# Fitting a nanobody to a DUF5615 surface

How does a binder grip a surface that offers few polar side chains? The site considered here, on a DUF5615 domain-containing protein from Hyphomicrobiales, consists largely of glycine, alanine, valine and leucine, spread over helical segments and nearby loops. Glycine leaves the backbone exposed, while the aliphatic residues present patches of hydrocarbon. A binder must follow this contour and pay for any polar group it removes from water.

Target sequence: MNLDFLIDECLHRRLVDLAAARGHLAEHVVRLGLAGTPDGLIAGAAVGRGAVLVTNNRRDFRRIYARLPRHPGLAVIVPNGPLALQARLFEGLMIHLEDHAPADCLVEIDAAGAVTLEPWSAARSD

Starting nanobody (VHH): QVQLQESGGGLVQAGGSLRLSCAASGSLSSMIFVGWYRQAPGKQREFVAISDSAESFAAGSVKGRFTISRDNAKNTVYLQMNSLEPEDTAVYYCNVPWQGEQYWGQGTQVTVSA

Predicted structure:
Amino acid sequence: MNLDFLIDECLHRRLVDLAAARGHLAEHVVRLGLAGTPDGLIAGAAVGRGAVLVTNNRRDFRRIYARLPRHPGLAVIVPNGPLALQARLFEGLMIHLEDHAPADCLVEIDAAGAVTLEPWSAARSD
Amino acid sequence: QVQLQESGGGLVQAGGSLRLSCAASGSLSSMIFVGWYRQAPGKQREFVAISDSAESFAAGSVKGRFTISRDNAKNTVYLQMNSLEPEDTAVYYCNVPWQGEQYWGQGTQVTVSA
Repeated sequence: MNLDFLIDECLHRRLVDLAAARGHLAEHVVRLGLAGTPDGLIAGAAVGRGAVLVTNNRRDFRRIYARLPRHPGLAVIVPNGPLALQARLFEGLMIHLEDHAPADCLVEIDAAGAVTLEPWSAARSD
Repeated sequence: QVQLQESGGGLVQAGGSLRLSCAASGSLSSMIFVGWYRQAPGKQREFVAISDSAESFAAGSVKGRFTISRDNAKNTVYLQMNSLEPEDTAVYYCNVPWQGEQYWGQGTQVTVSA
């Protein structure tokens, strides 16, 4: 199944090429003219696009996504690092998500490449 | 289900203004994000503006010229477009993500002549 990713400005824009190489859609926030956008509205752009947001900024986006009743998924590349590390971890992330739907989930990949996928509480206020 | 209906498009000369409206069938106060996108002939749909209940943001190409707003009592989202340029010519769509789905209107044509 083809996924759609929105790559946050903290991550390298070349990750778009890696998603495309696996048959996914992706775009980087800077190329969309979203540089400097408040994090809540970056999340809004991802949700409005139907895209998994990929970021290194776990704390700010975890708080934002916790308030959303439904979303396409939040994916966090936990370690900071150069492009080579980001690329390796993003590829491992995509491989996992090709078999495990990210909607309504927090997805994290650590420095060792271990992926966790945690659904937000299914009991929403609606 | 959310139904969205855009209106207010038309032909305008460069430098002019238009206000687009998007009427929603559901309660806008329950919808966290509302947005405007546009698609010019032969191009991909592009982001124009987005807001939540507290903040709004417009794409760099229209920043300072376009303002998104909403009136929850009227269930209507607006896009105020000022200082229009021929490059703004496109079909404009409003967007509301709701309950895990993305809802779009049918679009309204804006044409800016030199």

Residues are numbered sequentially along each chain, not by an antibody convention. All structures and outcomes here are computed predictions about the interface, not measurements.

At the start, the binder's I32 and F33 in CDR1 rest against target L68, with F33 also covering A43, G44 and V47. In CDR2, I50, D52, E55 and F57 span the target from L34 to G44, assisted by framework F47. In CDR3, P97 and Q102 lie around target V47 and G48. Each round modifies the best design so far, called the baseline, and is compared with it.

## Round 1: D52→N

Compared with the baseline, D52→N gives weaker predicted binding. The binder's D52, in CDR2, lies against target L41, whereas the variant has no reliably modelled position on the target. Asparagine keeps nearly the same shape but removes the charge, so the carboxylate may matter, although a leucine contact does not explain why. The starting design remains the baseline.

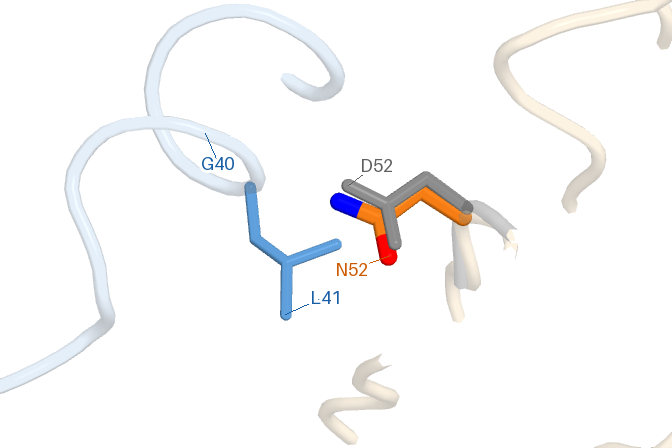
D52→N beside target G40 and L41, with the old side chain gray, the new one orange and target residues blue. Dashes in these pictures mark polar contacts in a single prediction; the text goes by what most predictions agree on, which may be fewer bonds.

## Round 2: Q102→N

Under Q102→N, the interface is predicted to weaken. The binder's Q102, in CDR3, hydrogen-bonds to the backbone of target V47 and touches G48 and G50. Asparagine carries the same amide on a shorter arm, but the variant's placement is too uncertain to show whether that amide still reaches. Glutamine stays.

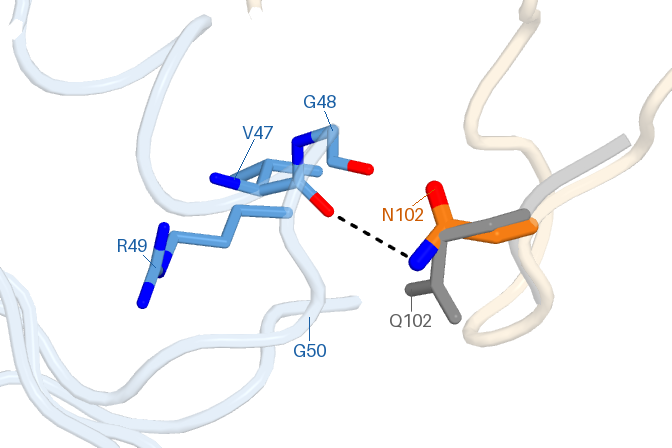
Q102→N near target V47, G48, R49 and G50.

## Round 3: D52→N and A54→D

The pair D52→N and A54→D is unfavorable for predicted binding. It moves a negative charge along CDR2, from the residue touching target L41 to one with no steady target contact. No dependable binding geometry emerges. Since D52→N also loses alone, the new aspartate evidently does not rescue it, and both substitutions are dropped.

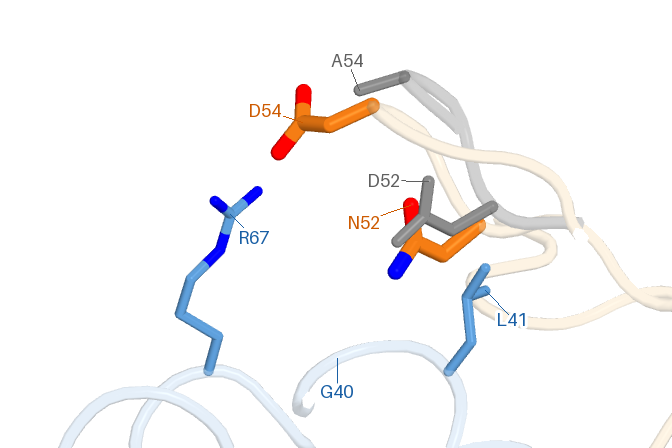
D52→N and A54→D with target G40, L41 and R67.

## Round 4: F57→D

What F57→D does is greatly boost predicted binding. The binder's F57, in CDR2, packs against the target loop residues L34 and T37. Aspartate keeps those contacts and adds a hydrogen bond to T37. Elsewhere, framework K63 gains a hydrogen bond to the backbone of target G33, while binder Q102 loses its contact with G48.

A phenyl ring can cover a threonine but cannot satisfy its polar groups as a carboxylate can. The smaller residue may also let the binder settle closer to this loop. F57→D enters the baseline.

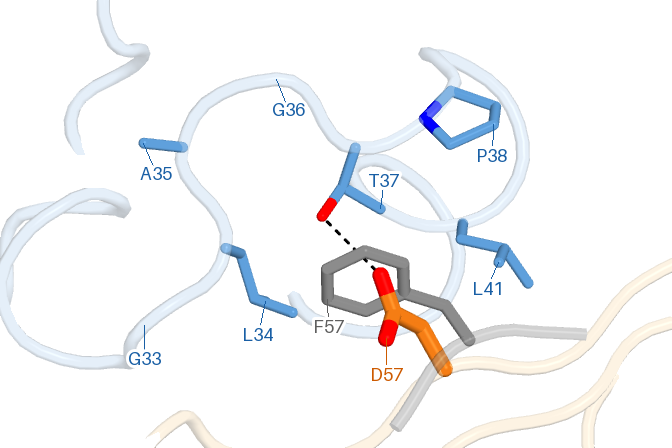
F57→D against the target segment from G33 to P38, with L41 nearby.

## Round 5: S51→P

Consider S51→P, which is predicted to worsen binding sharply. The binder's S51 only grazes target L41, but it sits between I50 and D52, which both pack there. Proline restricts the backbone and removes its amide hydrogen, so it may distort this part of CDR2. The variant cannot be placed with confidence, and serine is retained.

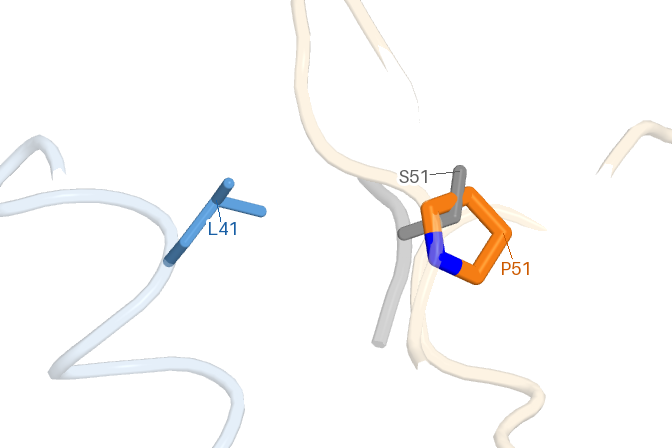
S51→P near target L41, overlaid on the baseline's pose.

## Round 6: S51→L

With S51→L, the binder is predicted to hold the target much less firmly. Leucine makes the same marginal contact with target L41 as serine, so the extra hydrocarbon buys no useful packing. The contacts do not explain so large a loss. Taken with proline, the result suggests that position 51 supports the local structure of CDR2, and it remains serine.

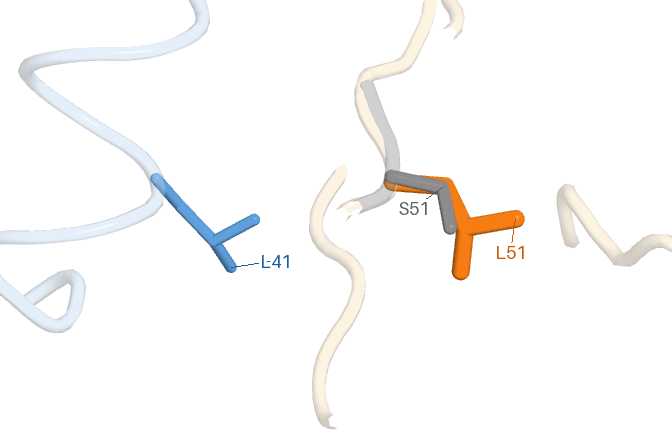
S51→L beside target L41.

## Round 7: G100→D

Against the baseline, G100→D is computed to bind far more weakly. The binder's G100, in CDR3, brushes target R70, so an aspartate might seem well placed for a salt bridge. Yet the variant yields no trustworthy arrangement of the complex. Glycine permits backbone angles that other residues resist, and the loop may depend on that freedom. The baseline is unchanged.

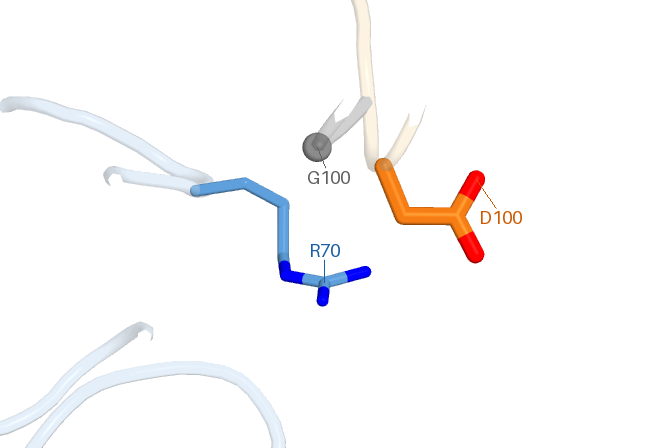
G100→D near target R70, overlaid on the baseline's pose.

## Round 8: E101→V and Q102→N

Under E101→V and Q102→N together, the modelled interface becomes stronger. Binder position 101 has no steady target contact as either glutamate or valine. At position 102, glutamine bonds to the backbone of target V47 and packs against G50, whereas asparagine bonds to the backbones of both V47 and G48 and packs against G48. Binder P97 gives up its own contact with G48.

The shorter amide appears to suit the exposed backbone here, but Q102→N alone is unfavorable in round 2. The difference could reflect V101, the intervening F57→D, or both. Neither new substitution can claim the gain by itself, and both are carried forward.

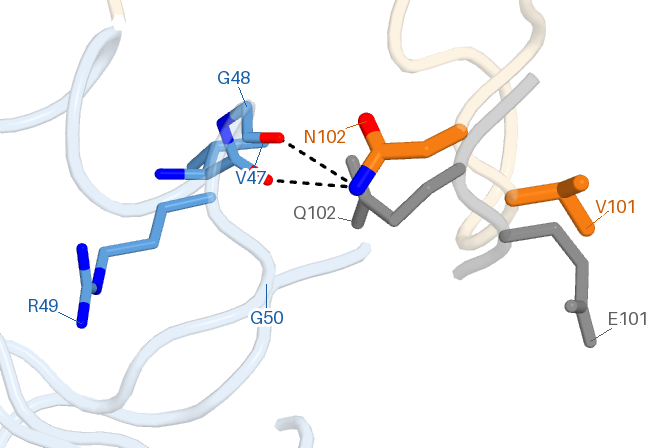
E101→V and Q102→N beside target V47, G48, R49 and G50.

## Round 9: Q99→G

Q99→G is essentially neutral for predicted binding. This CDR3 position makes only glancing contact with target R70, with or without its side chain, which suggests that the glutamine contributes little to the interface. With no clear gain, the baseline keeps Q99.

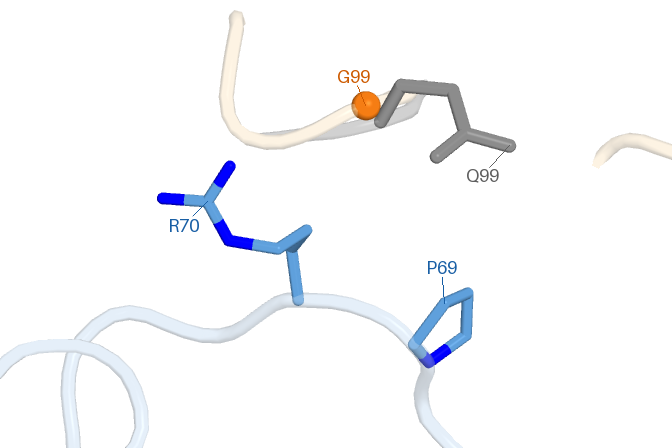
Q99→G near target P69 and R70.

## Round 10: D52→A

The effect of D52→A is to reduce predicted binding greatly. Alanine might look a natural partner for target L41, but it removes most of the side chain that packs there, and the modelled binding mode becomes uncertain. Alanine and asparagine both lack the carboxylate, which may help to organize CDR2. D52 stays.

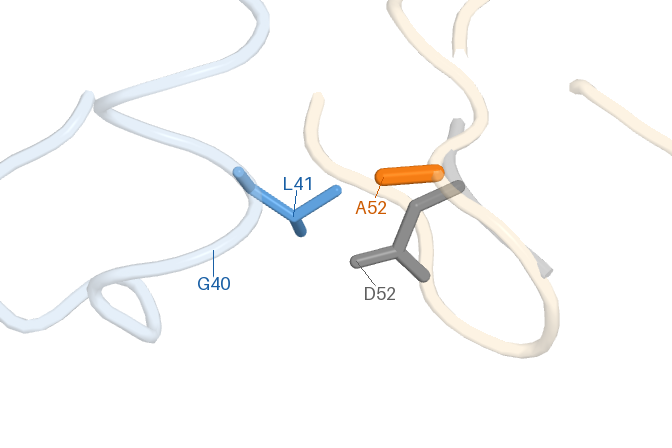
D52→A beside target G40 and L41, overlaid on the baseline's pose.

## Round 11: D57→Y

Next comes D57→Y, which markedly worsens predicted binding. It replaces the aspartate that touches target L34 and hydrogen-bonds to T37, and leaves no well-defined complex. Tyrosine can form hydrogen bonds too, but its hydroxyl lies at the far end of a bulky ring. Aspartate outperforms both aromatic residues tried, suggesting a preference for a compact polar group, and it is kept.

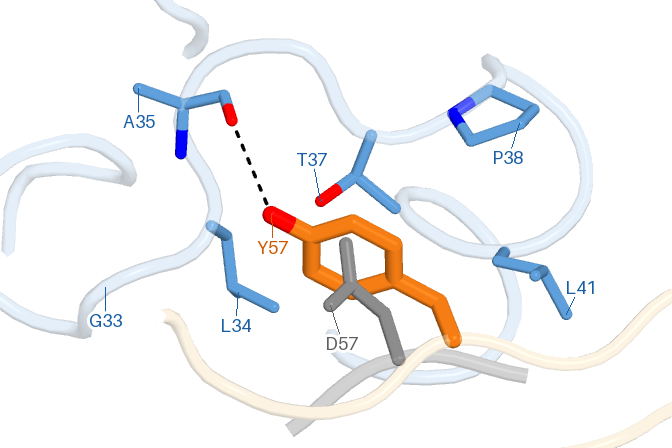
D57→Y near target G33, L34, T37, P38 and L41.

## Round 12: F33→W

With F33→W, the binder is expected to grip the target more firmly. Tryptophan preserves this CDR1 residue's packing against target A43, G44, V47 and L68, and adds a hydrogen bond to the backbone of G40. Binder I50 also gains contact with target A45.

The small residues on this helix plausibly leave room for a broad ring, and the indole NH offers a donor that phenylalanine lacks. F33→W joins the baseline.

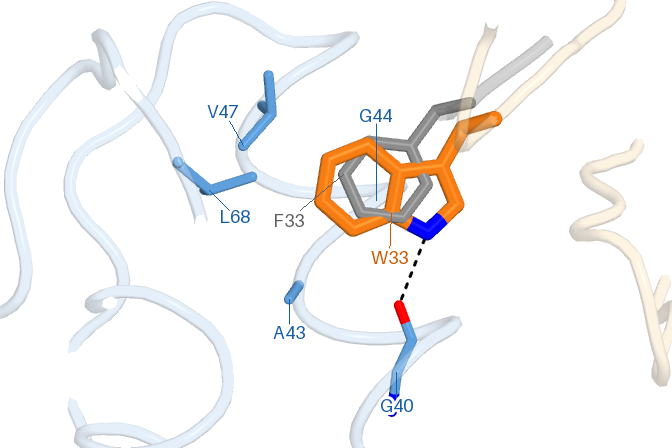
F33→W against target G40, A43, G44, V47 and L68.

## Round 13: I50→E and A59→V

Relative to the baseline, I50→E with A59→V gives far weaker predicted binding. In CDR2, I50 covers target L41, G44 and A45, while A59 scarcely reaches target L32. The variant has no credible placement. Putting a charge against a nonpolar helix face is a likely cost, but this pair cannot separate it from the effect of valine. Neither is adopted.

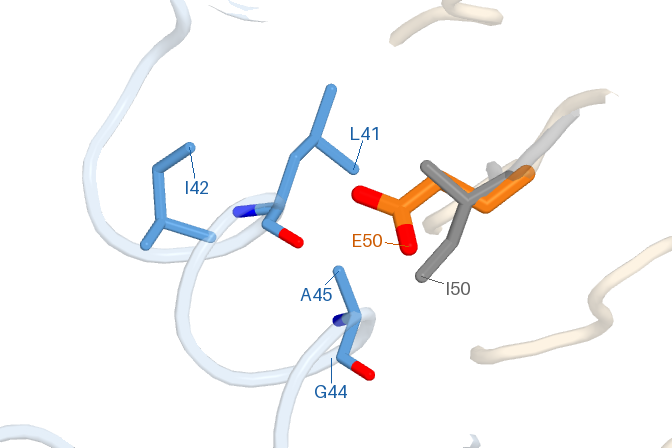
I50→E near target L41, I42, G44 and A45, with the variant overlaid on the baseline's pose.

## Round 14: S56→R

Under S56→R, the predicted interface becomes much weaker. The binder's S56 lies just within reach of target L41, between the contacting residues E55 and D57. A long, positive side chain could crowd this region or disturb its acidic neighbors, although the variant's position is too doubtful to tell. Serine remains.

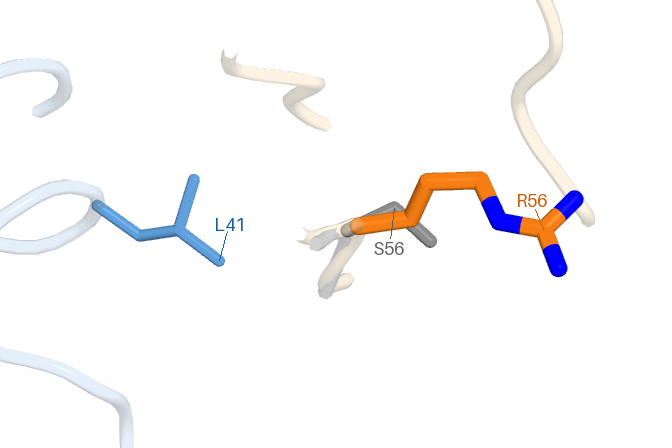
S56→R near target L41, overlaid on the baseline's pose.

## Round 15: I50→E

On its own, I50→E is highly unfavorable for predicted binding. Again there is no convincing model of the complex, so A59→V is not needed to produce the loss in round 13. Target L41, G44 and A45 suit a branched hydrocarbon and offer no charged partner to repay the cost of dehydrating a glutamate, which probably explains the result. I50 is retained.

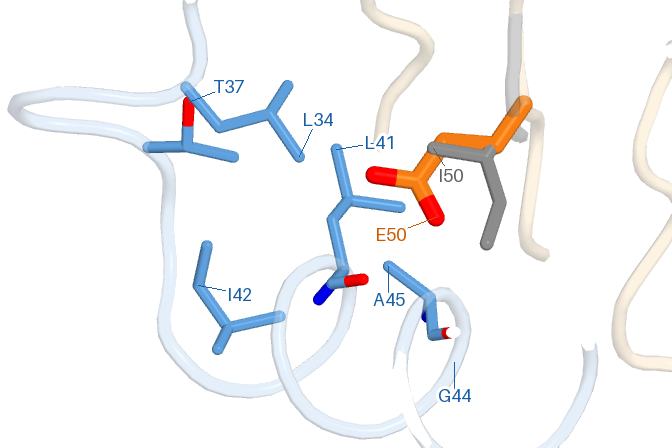
I50→E among target L34, T37, L41, G44 and A45, overlaid on the baseline's pose.

## Round 16: I32→V and S51→L

Together, I32→V and S51→L cut predicted binding severely. By this stage binder I32 only skims target L68, as S51 does L41, and the variant's contacts cannot be assigned reliably. S51→L causes a large loss alone on an earlier baseline and could account for this one, leaving the effect of shortening I32 unknown. Both are discarded.

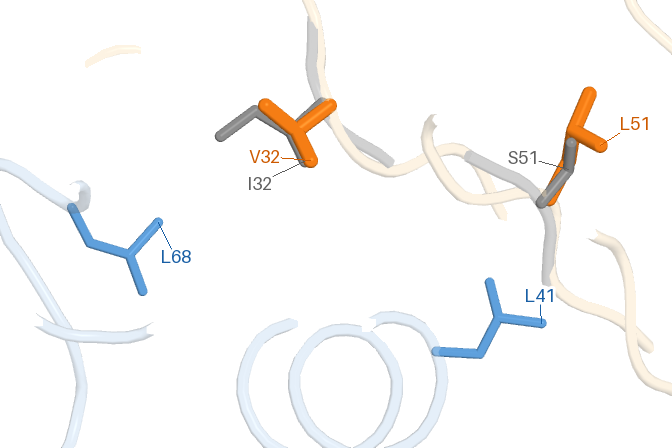
I32→V and S51→L with target L41 and L68, overlaid on the baseline's pose.

## Round 17: D52→G and N102→D

Consider D52→G with N102→D, a pair that greatly worsens predicted binding. Glycine removes the side chain resting on target L41. Aspartate replaces the amide at target V47 and G48 with a group that cannot ordinarily donate hydrogen bonds to backbone carbonyls. Either could be responsible, and the uncertain model does not distinguish them. The baseline stands.

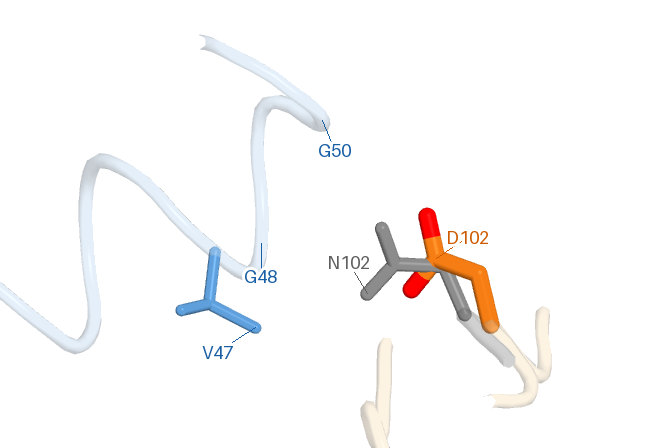
N102→D near target V47, G48 and G50, with the variant overlaid on the baseline's pose.

## Round 18: P97→L and G100→K

With P97→L and G100→K, the binder's predicted hold on the target is far looser. Leucine replaces the rigid ring that packs against target V47, while lysine brings a positive charge near target R70. No clear binding geometry results. Both aspartate and lysine at position 100 accompany large losses, consistent with a need for glycine, though P97→L may contribute here. Neither substitution is kept.

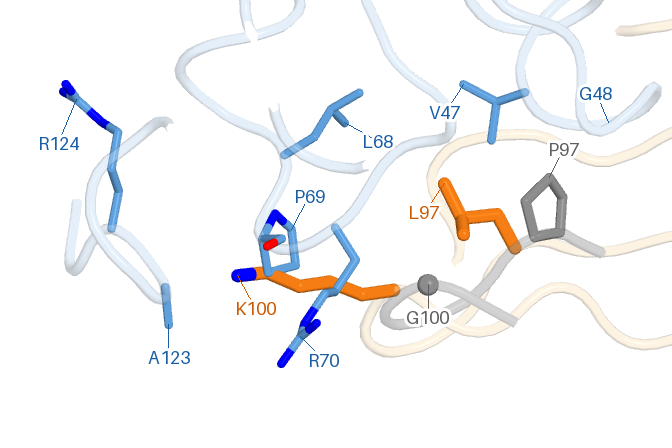
P97→L and G100→K near target V47, G48, L68, P69 and R70, overlaid on the baseline's pose.

## The resulting design

The best design is the one from round 12, which carries F33→W, F57→D, E101→V and Q102→N. Its interface is modelled with confidence, and it is predicted to bind far more strongly than the starting nanobody.

Final sequence: QVQLQESGGGLVQAGGSLRLSCAASGSLSSMIWVGWYRQAPGKQREFVAISDSAESDAAGSVKGRFTISRDNAKNTVYLQMNSLEPEDTAVYYCNVPWQGVNYWGQGTQVTVSA

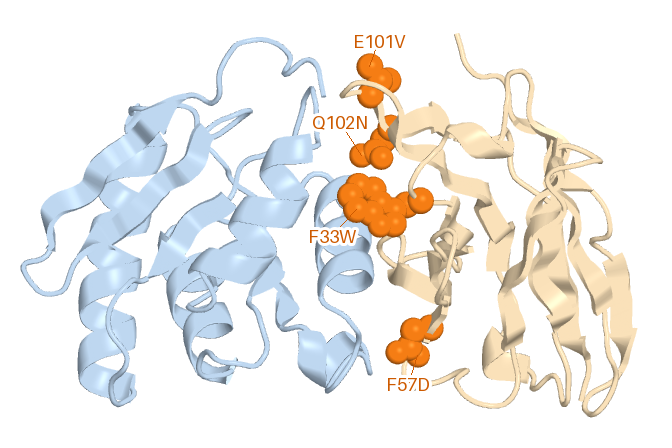
The final complex, with the target pale blue, the binder pale orange and the side chains that differ from the start as orange spheres.

## What this target wants from a binder

The predictions favor nonpolar packing on the target helix, supported by hydrogen bonds that are mostly to the target's backbone. Binder position 33 suits a broad aromatic with a donor, which covers A43, G44, V47 and L68 and bonds to G40. Position 50 suits a hydrophobic residue over L41, G44 and A45. Beside it, aspartate is the best residue tried at position 52, for reasons the contacts leave open.

At the target loop, the predictions favor a compact acceptor at binder position 57, packing on L34 and bonding to T37. Binder E55 rests on P38 and L41. The framework also takes part, with F47 against target L34, and G60 and K63 bonding to the backbones of L32 and G33, respectively. In CDR3, P97 touches target V47, and the short amide of N102, favored in the company of V101 and D57, engages the V47 and G48 backbone.

The same predictions argue against a buried acid at binder position 50, an aromatic ring at 57 and loss of the carboxylate at 52. They also favor leaving S51, S56 and G100 alone: these small residues hardly touch the target, yet every variant that replaces one is computed to bind much more weakly.